Researcher: The target is a SUKH-3 domain-containing protein from Fluviicola sp.: MQNVRLYLEQAGWYENRNIDISCMISEYEQLGFRIPNNFIQSFLMEYGNLRIEFRNDNESYSDIRINPDAGFQFIDSEYLAVLEKIVADNLLPIGSIHSDHLGLLVSFKGKFYLLGDDGIYHLGDDFLNVCETVFLQKPLIKIGGPN

The starting minibinder is: SSLDDLKLWILFYSNIALAKIYKIYDELKEKGASEDELDEVLDKLLDLMVERFIKFFGIDLDDLDIDKDELKEIFYKQFEKYKERMEKRKERKQ

Co-folded model of the target and the binder:
């Protein structure tokens, strides 16, 4: 967990960060996505527009991008409806992982998911733990998708 | 069923694979490739996408009553929708 705070600060995060998310809200609405609830709005105000760069244990570089537009490259509202049925929760795309290779989603119940070409995986329920999971390449639980 | 599995495989695979194909296509377009050159490159990339899709999921096309040409046509149509969406995304950013 100590390394997570350092990577966040290097990406531009600071205590009590609270950015303007009005453009993000407009994009969700214009593209037919759900309007973020209070949890997702607070999350985006604190972490939005960050590109969290890190070096994993095998010395390769990677990132987590908290930017709804980065998520839109993988998911339209029609695909999202299928994913919502799989996880039994309302979802929004909020970014990308590993240099735009994977999608990052959050649920209205505060759960984070990773979207790959082979399925959708649960990342965790606490964003700092999600970051640690991604940084350390911890095993993930596949929720659904092709076998 | 196997048909339901195929639809799910296409859904997950195509949304990630088309992003990669579009990146190559768009870079060539920005470098001034002609429409004929872009069509030729896209045709080859979709052939590769079909082969990788079949291998990645271990698909027996005979069991699913679909051939490679039909699958390629599905991916081509999905690429056209993807391209339109990404061009609209670029316009929003300008």
């Amino acid at each position: 967990m100590q390394n997570v705070r350092l990577y966040l600060e290097q990406a531009g995060w600071y205590e009590n960060r609270n950015i303007d998310i009005s453009c993000m809200i407009s994009e969700y609405e214009q593209l037919g996505f759900r309007i973020p609830n209070n949890f997702i709005q607070s999350f985006l105000m604190e972490y939005g527009n960050l590109r969290i760069e890190f070096r994993n244990d095998n010395e390769s570089y990677s990132d987590i991008r908290i930017n709804p537009d980065a998520g839109f490259q993988f998911i339209d509202s029609e695909y999202l409806a299928v994913l919502e049925k799989i996880v039994a929760d309302n979802l929004l795309p909020i970014g990308s992982i590993h240099s735009d290779h994977l999608g990052l989603l959050v649920s209205f119940k505060g759960k984070f998911y990773l979207l790959g070409d082979d399925g959708i995986y649960h990342l965790g329920d606490d964003f700092l733990n999600v970051c640690e999971t991604v940084f350390l390449q911890k095993p993930l639980i596949k929720i659904g998708g092709p076998n | 069923s196997s048909l339901d599995d195929l639809k799910l495989w296409i859904l997950f695979y195509s949304n990630i694979a088309l992003a990669k194909i579009y990146k190559i296509y768009d870079e060539l377009k920005e470098k001034g490739a002609s429409e004929d050159e872009l069509d030729e490159v896209l045709d080859k990339l979709l052939d590769l996408m079909v082969e990788r899709f079949i291998k990645f999921f271990g698909i027996d096309l005979d069991d699913l009553d679909i051939d490679k040409d039909e699958l390629k046509e599905i991916f081509y149509k999905q690429f056209e929708k993807y391209k339109e969406r990404m061009e609209k995304r670029k316009e929003r950013k300008q």

Modeller: Every structure and outcome here is a computed prediction, with no lab measurement behind it.

Researcher: Evaluate N15H/Y82H/R89H against the start: is it predicted to be a better binder, a worse one, or equivalent?

Modeller: A far better predicted binder. Binder His89 trades arginine's salt bridge with target Asp69 for a hydrogen bond and rests against target Glu27, Leu31 and Phe72. Binder His15 reaches target Phe74 as well as Tyr79, while binder His82 touches target Gln73 without tyrosine's hydrogen bond. Binder Lys23 also gains a salt bridge to target Asp100. The broader packing may help, though no mutation is isolated. This becomes the parent sequence, on which new mutations are made.

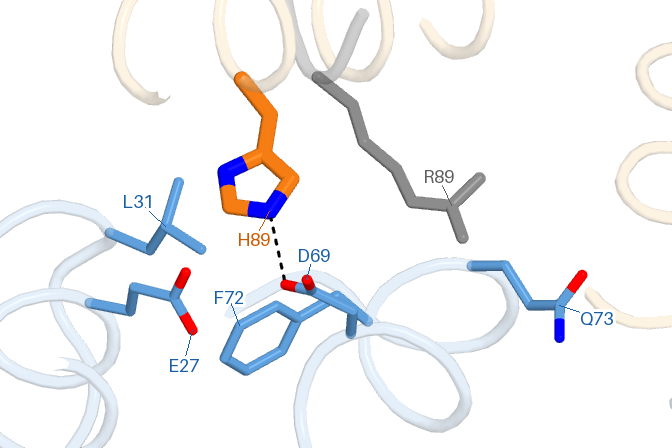
R89H, with the old side chain gray, the new one orange, and target residues including Leu31, Asp69 and Phe72 blue. Throughout, dashed lines are the polar contacts of just the one model drawn; a bond that most other predictions lack is treated as absent in the text.

Researcher: How is L6F/F12V/E70D/Q78P predicted to fare compared with the parent sequence?

Modeller: It fares far worse, with no reliable placement on the target. Of these binder residues, only Phe12 has steady contacts in the parent, nestling among target Leu83, Ile86, Leu115 and Pro146. Valine probably underfills that hydrophobic patch, and proline may disrupt the binder's third helix.

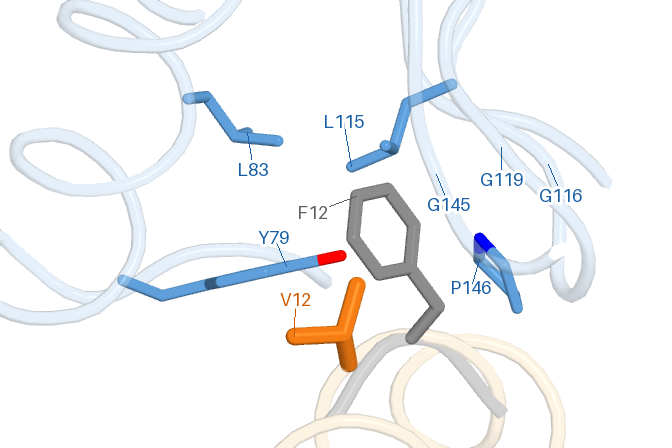
F12V overlaid on the parent's pose, near target Leu83, Leu115 and Pro146.

Researcher: Is L11P/K23R/R85I predicted to bind worse than the parent sequence?

Modeller: Yes, far worse, and its binding position is uncertain. In the parent, binder Leu11 lies against target Tyr79 and Val82, and binder Arg85 hydrogen-bonds to the backbone of target Phe72. Proline may distort the first helix, and isoleucine's side chain cannot make that bond.

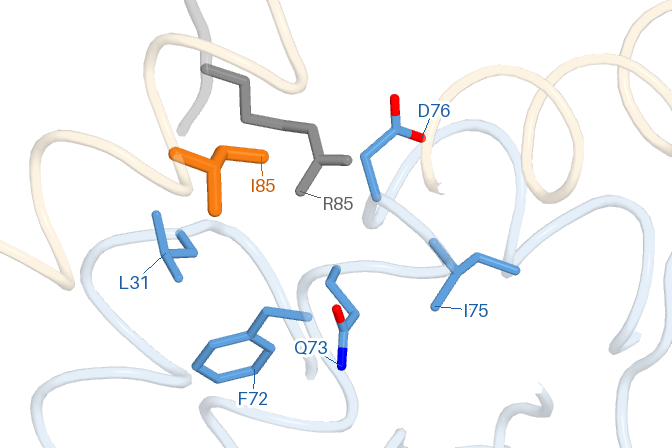
R85I beside target Phe72, Gln73 and Asp76.

Researcher: True or false: F12Y/H82Y/K93R is predicted to bind less tightly than the parent sequence.

Modeller: True, much less tightly in the prediction, which finds no dependable complex. A hydroxyl at binder position 12 may be costly to bury among hydrophobic target residues. However, the reversion at binder position 82 could contribute, as could replacing binder Lys93, which pairs with target Glu27 and Asp69.

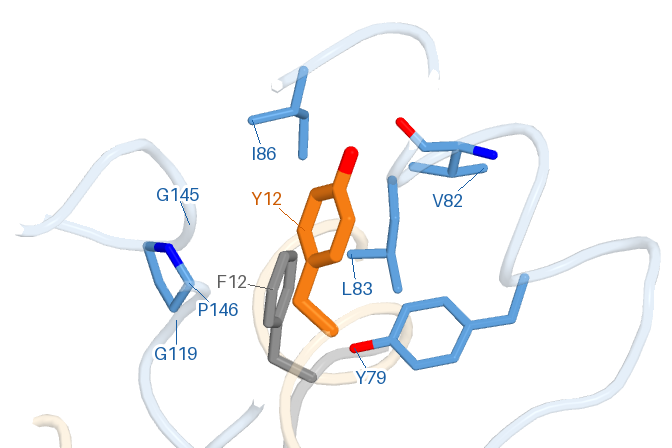
F12Y overlaid on the parent's pose, near target Leu83, Ile86 and Pro146.

Researcher: Evaluate I16L/K20R/F56K: better, worse or equivalent predicted binding?

Modeller: Better. Binder Phe56 sits against the target's acidic Asp117 and Asp118, and lysine plausibly suits that spot better, forming a salt bridge with Asp117. Binder Leu16 keeps isoleucine's contacts with target Phe74, Leu115, Gly116 and Asp117, while binder Arg20 only grazes target His101, where lysine rests more fully. All three mutations enter the parent sequence.

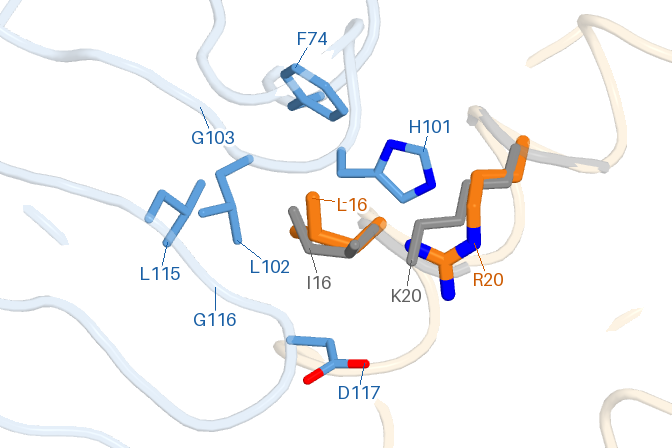
I16L/K20R beside target Phe74, His101, Leu115 and Asp117.

Researcher: Briefly, how does F12V/H15Q/H82Y/K93N fare in the predictions?

Modeller: Far worse than the parent sequence, with no trustworthy bound arrangement. The binder gives up the rings at positions 12 and 15 that meet target Tyr79 and its neighbours, plus the charge at 93 that pairs with target Glu27 and Asp69. Any of these losses could matter.

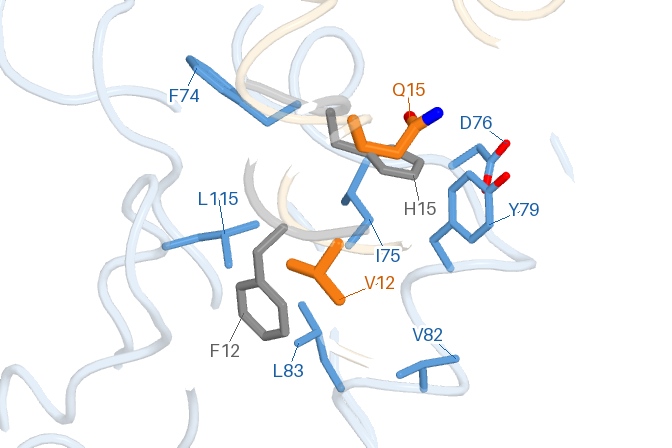
F12V/H15Q near target Phe74, Tyr79 and Leu83.

Researcher: Is F12V/Y13F/H15G/A17Q expected to bind worse than the parent sequence?

Modeller: Yes, much worse, and the binder shifts position. Its Val12 reaches only target Val82 and Leu83, and its Gly15 hardly meets target Phe74 and Tyr79. Binder Leu8 also leaves target Gly145 and Pro146. The smaller side chains probably fail to hold the first helix in place.

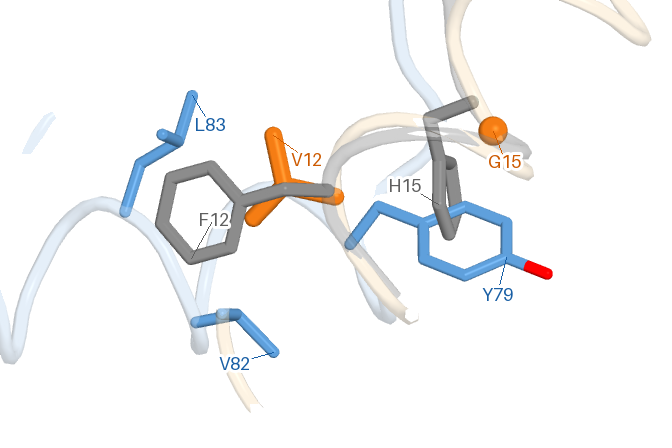
F12V/H15G near target Tyr79, Val82 and Leu83, with the old binder overlaid on the new pose.

Researcher: True or false: L16F/K56Y/F57W/R85I has weaker predicted binding than the parent sequence.

Modeller: True, far weaker. Binder Phe16 adds contacts with target His101 and Leu102, but binder Tyr56 loses the salt bridge to target Asp117. Binder Trp57 swaps target Pro146 for Asp118, and binder Ile85 loses the hydrogen bond to target Phe72. The extra packing apparently cannot compensate.

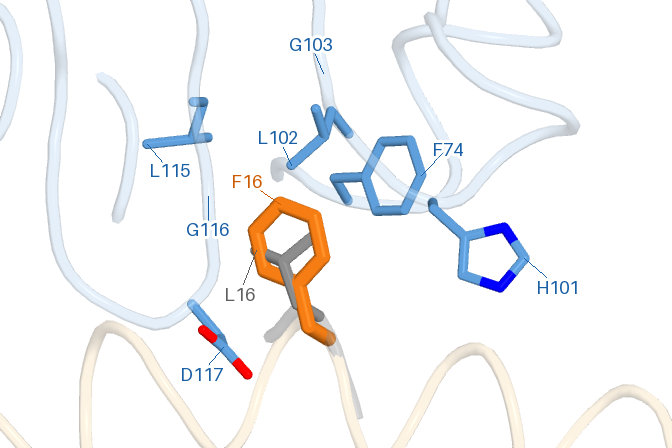
L16F among target Phe74, His101, Leu102 and Leu115.

Researcher: Evaluate L16V/F57D/K93R: a better, worse or equivalent binder in the model?

Modeller: A far worse predicted binder. The shorter binder Val16 no longer reaches target Leu115, and binder Asp57 loses phenylalanine's contact with target Pro146. Binder Arg93 preserves the salt bridges to target Glu27 and Asp69, so lost hydrophobic packing is the likelier explanation.

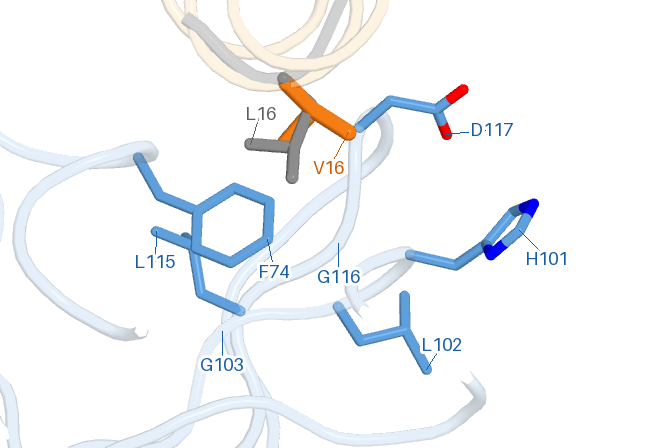
L16V near target Phe74, Leu115 and Gly116.

Researcher: How is L11F/F12K/K81Q expected to fare against the parent sequence?

Modeller: It fares far worse, and no convincing complex emerges. Binder Lys12 would bring a charge into the hydrophobic patch that phenylalanine fills, which is probably costly. Binder Phe11 may also crowd target Tyr79 and Val82, whereas binder Lys81 has only a glancing contact to lose.

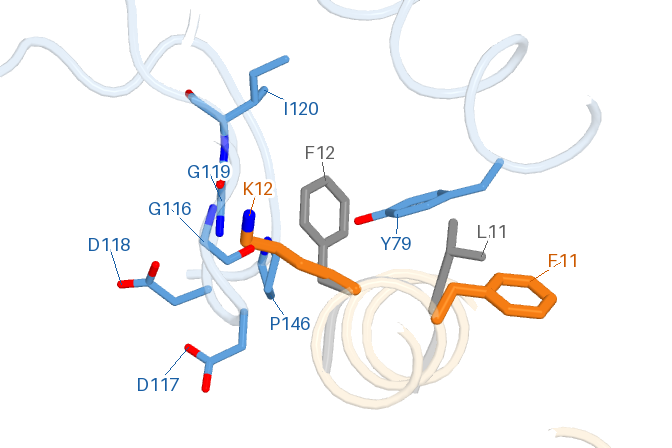
L11F/F12K overlaid on the parent's pose, near target Tyr79, Gly119 and Pro146.

Researcher: Is Y13K/R20Y/R92I a worse predicted binder than the parent sequence?

Modeller: Yes, far worse. Binder Lys13 gains a hydrogen bond to the backbone of target Asp117, and binder Ile92 trades a hydrogen bond for packing against target Gln30 and Leu31. Binder Tyr20 finds no steady partner, and binder Leu16 loses target Leu115. These mixed changes do not clearly explain so large a drop.

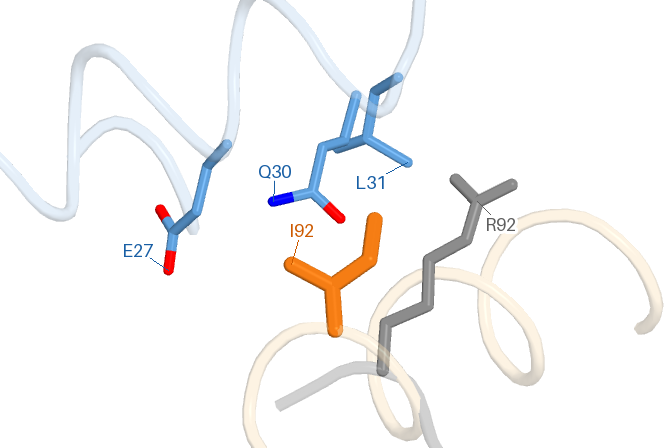
R92I beside target Glu27, Gln30 and Leu31.

Researcher: True or false: Y13R/F57Q/K81M is modelled to bind less tightly than the parent sequence.

Modeller: True, by a wide margin. Binder Arg13 adds a salt bridge to target Asp117, but binder Gln57 loses target Pro146 and binder His15 loses target Phe74. A new charge pair seems a poor substitute for that ring packing.

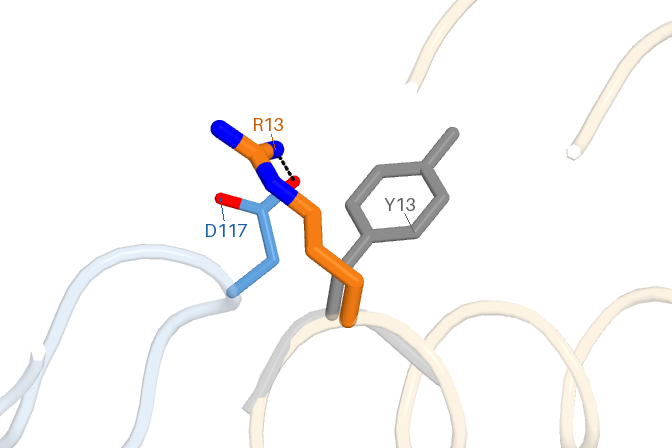
Y13R beside target Asp117.

Researcher: Evaluate Y13R/K56Y/R92Q: is predicted binding better, worse or equivalent?

Modeller: Far worse. Here binder Arg13 touches target Asp117 and Asp118 without a salt bridge, and binder Tyr56 forfeits the one lysine makes. Binder Gln92 touches target Gln30 but lacks arginine's hydrogen bond. These polar losses may contribute, along with binder Leu16 slipping off target Leu115.

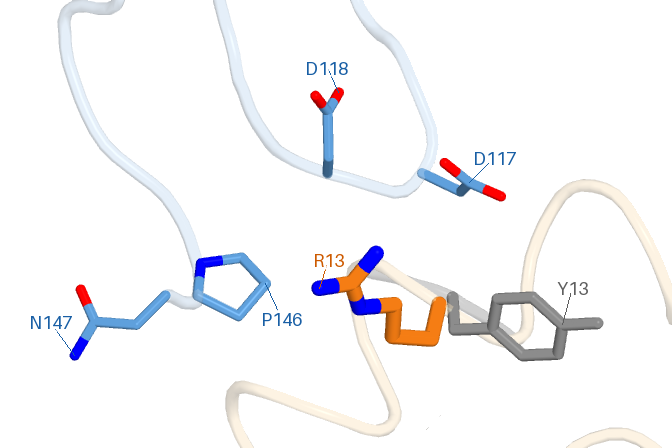
Y13R near target Asp117, Asp118 and Pro146.

Researcher: How does the prediction for L11F/K56E/M86Y compare with the parent sequence?

Modeller: It is far worse, with the binder's placement unresolved. Binder Glu56 would put a negative charge beside target Asp117, probably turning attraction into repulsion. Bulkier rings at binder positions 11 and 86 may also fit poorly against target Tyr79 and Gln73, respectively.

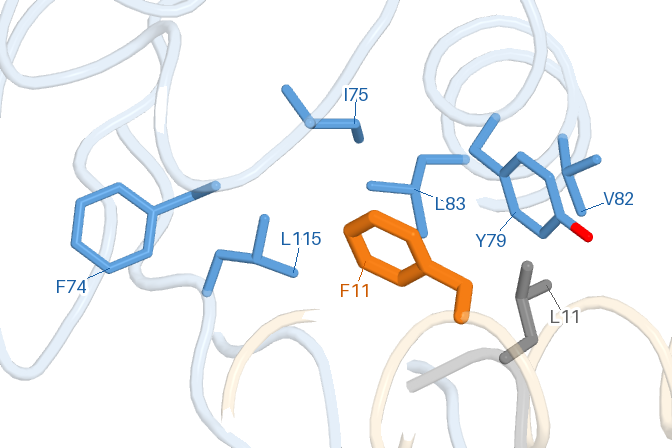
L11F near target Tyr79, Val82 and Leu83.

Researcher: Is W9A/Y13F/L16I/R20K predicted to bind worse than the parent sequence?

Modeller: No, it is predicted to bind better. Binder Phe13 stays against target Asp117, and their backbones now share a hydrogen bond. Binder Ala9 still touches target Pro146, suggesting tryptophan's bulk is unnecessary. Of the restored starting residues, binder Lys20 settles back on target His101, while binder Ile16 loses target Leu115. The backbone bond may help, but the gain belongs to the whole set, which is carried into the parent sequence.

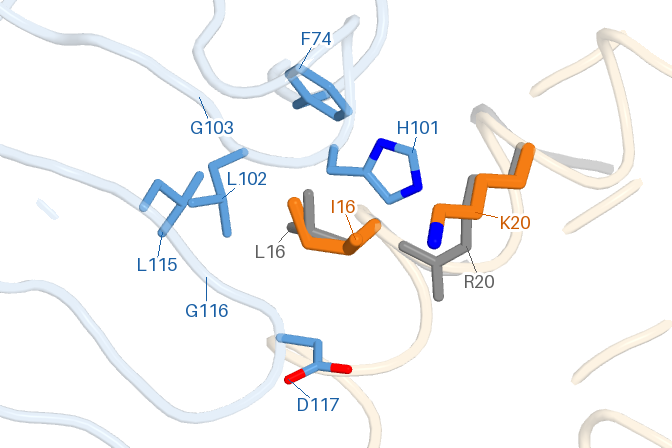
L16I/R20K beside target Phe74, His101 and Asp117.

Researcher: True or false: L8V/A9F/F12M/H15F is expected to bind less tightly than the parent sequence.

Modeller: True, far less tightly in the model, with no credible docking position. The replaced binder residues line the first helix, covering the target from Phe74 and Tyr79 across to Pro146. All the replacements are hydrophobic, which suggests that shape matters as well as greasiness.

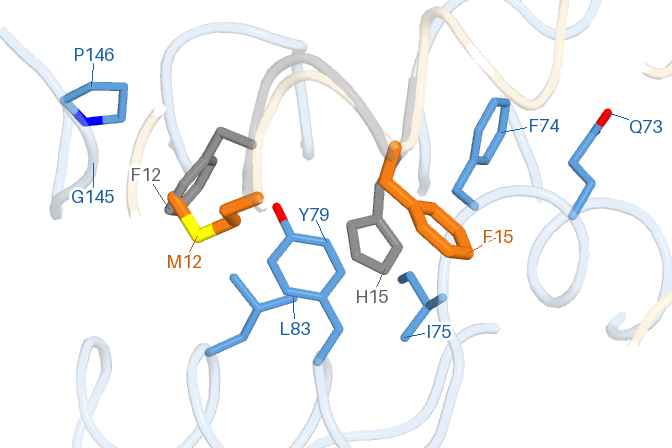
F12M/H15F overlaid on the parent's pose, near target Phe74, Tyr79, Leu83 and Pro146.

Researcher: Evaluate F12V/M49V/Q78R: a better, worse or equivalent predicted binder?

Modeller: Worse. Binder Val12 touches target Tyr79, Asp118 and Pro146, but loses target Leu83, Ile86, Leu115 and Ile120. The backbone bond between binder Phe13 and target Asp117 also disappears. Binder positions 49 and 78 make no lasting target contact, so F12V is the likeliest cause, though the others could affect the fold.

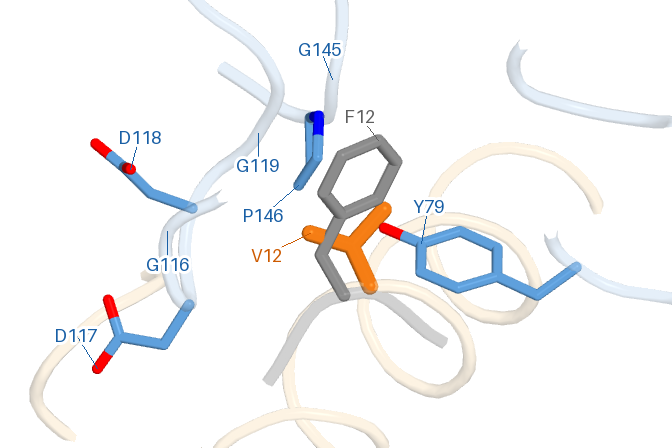
F12V near target Tyr79, Asp118 and Pro146.

Researcher: How is L8E/F12V/R85K predicted to fare against the parent sequence?

Modeller: It fares far worse. Binder Val12 reaches only target Asp118 and Pro146, binder Glu8 loses target Gly145, and binder Phe13 again loses its backbone bond. Binder Lys85 gains a salt bridge with target Asp76, apparently too little to offset those losses.

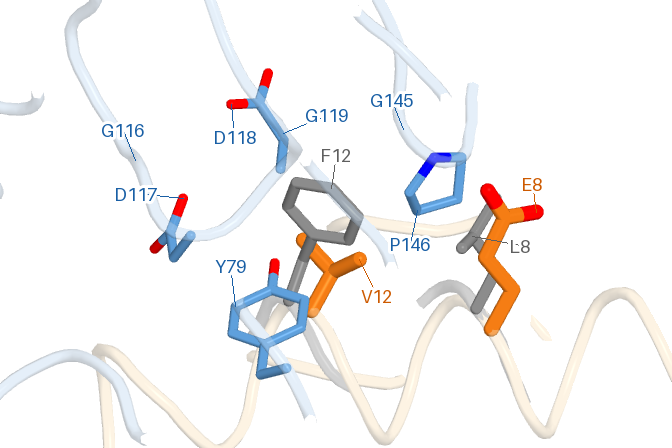
L8E/F12V near target Asp118, Gly145 and Pro146.

Researcher: Which design is best overall?

Modeller: The W9A/Y13F/L16I/R20K variant, which has a confidently modelled interface and far better predicted binding than the start. Its net mutations are W9A/Y13F/N15H/F56K/Y82H/R89H, giving: SSLDDLKLAILFFSHIALAKIYKIYDELKEKGASEDELDEVLDKLLDLMVERFIKKFGIDLDDLDIDKDELKEIFYKQFEKHKERMEKHKERKQ

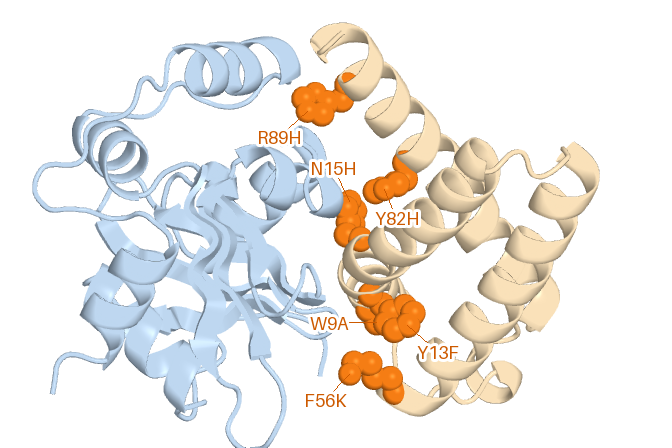
The final complex, with the target pale blue, the binder pale orange and side chains that differ from the start as orange spheres.

Researcher: What does this target want from a binder?

Modeller: The predictions favor a first helix anchored by binder Phe12 among target Leu83, Ile86, Leu115 and Pro146. Around it, they favor leucines at binder positions 8 and 11, histidine at 15 against target Phe74 and Tyr79, and isoleucine or leucine at 16. An aromatic residue suits binder position 13, beside target Asp117, and binder Phe57 suits target Pro146.

Around that hydrophobic centre, they favor complementing the target's acids: binder Lys56 with target Asp117, binder Lys23 with target Asp100, and binder His89 and Lys93 with target Glu27 and Asp69.

They disfavor replacing binder Phe12, Phe57 or Arg85, putting proline in the helices, and placing phenylalanine at binder position 11, a positive charge at 13, or tyrosine or glutamate at 56. Because the mutations come in groups, each preference is an inference, but the pattern favors keeping the close hydrophobic fit and adding charge pairs only where they preserve it.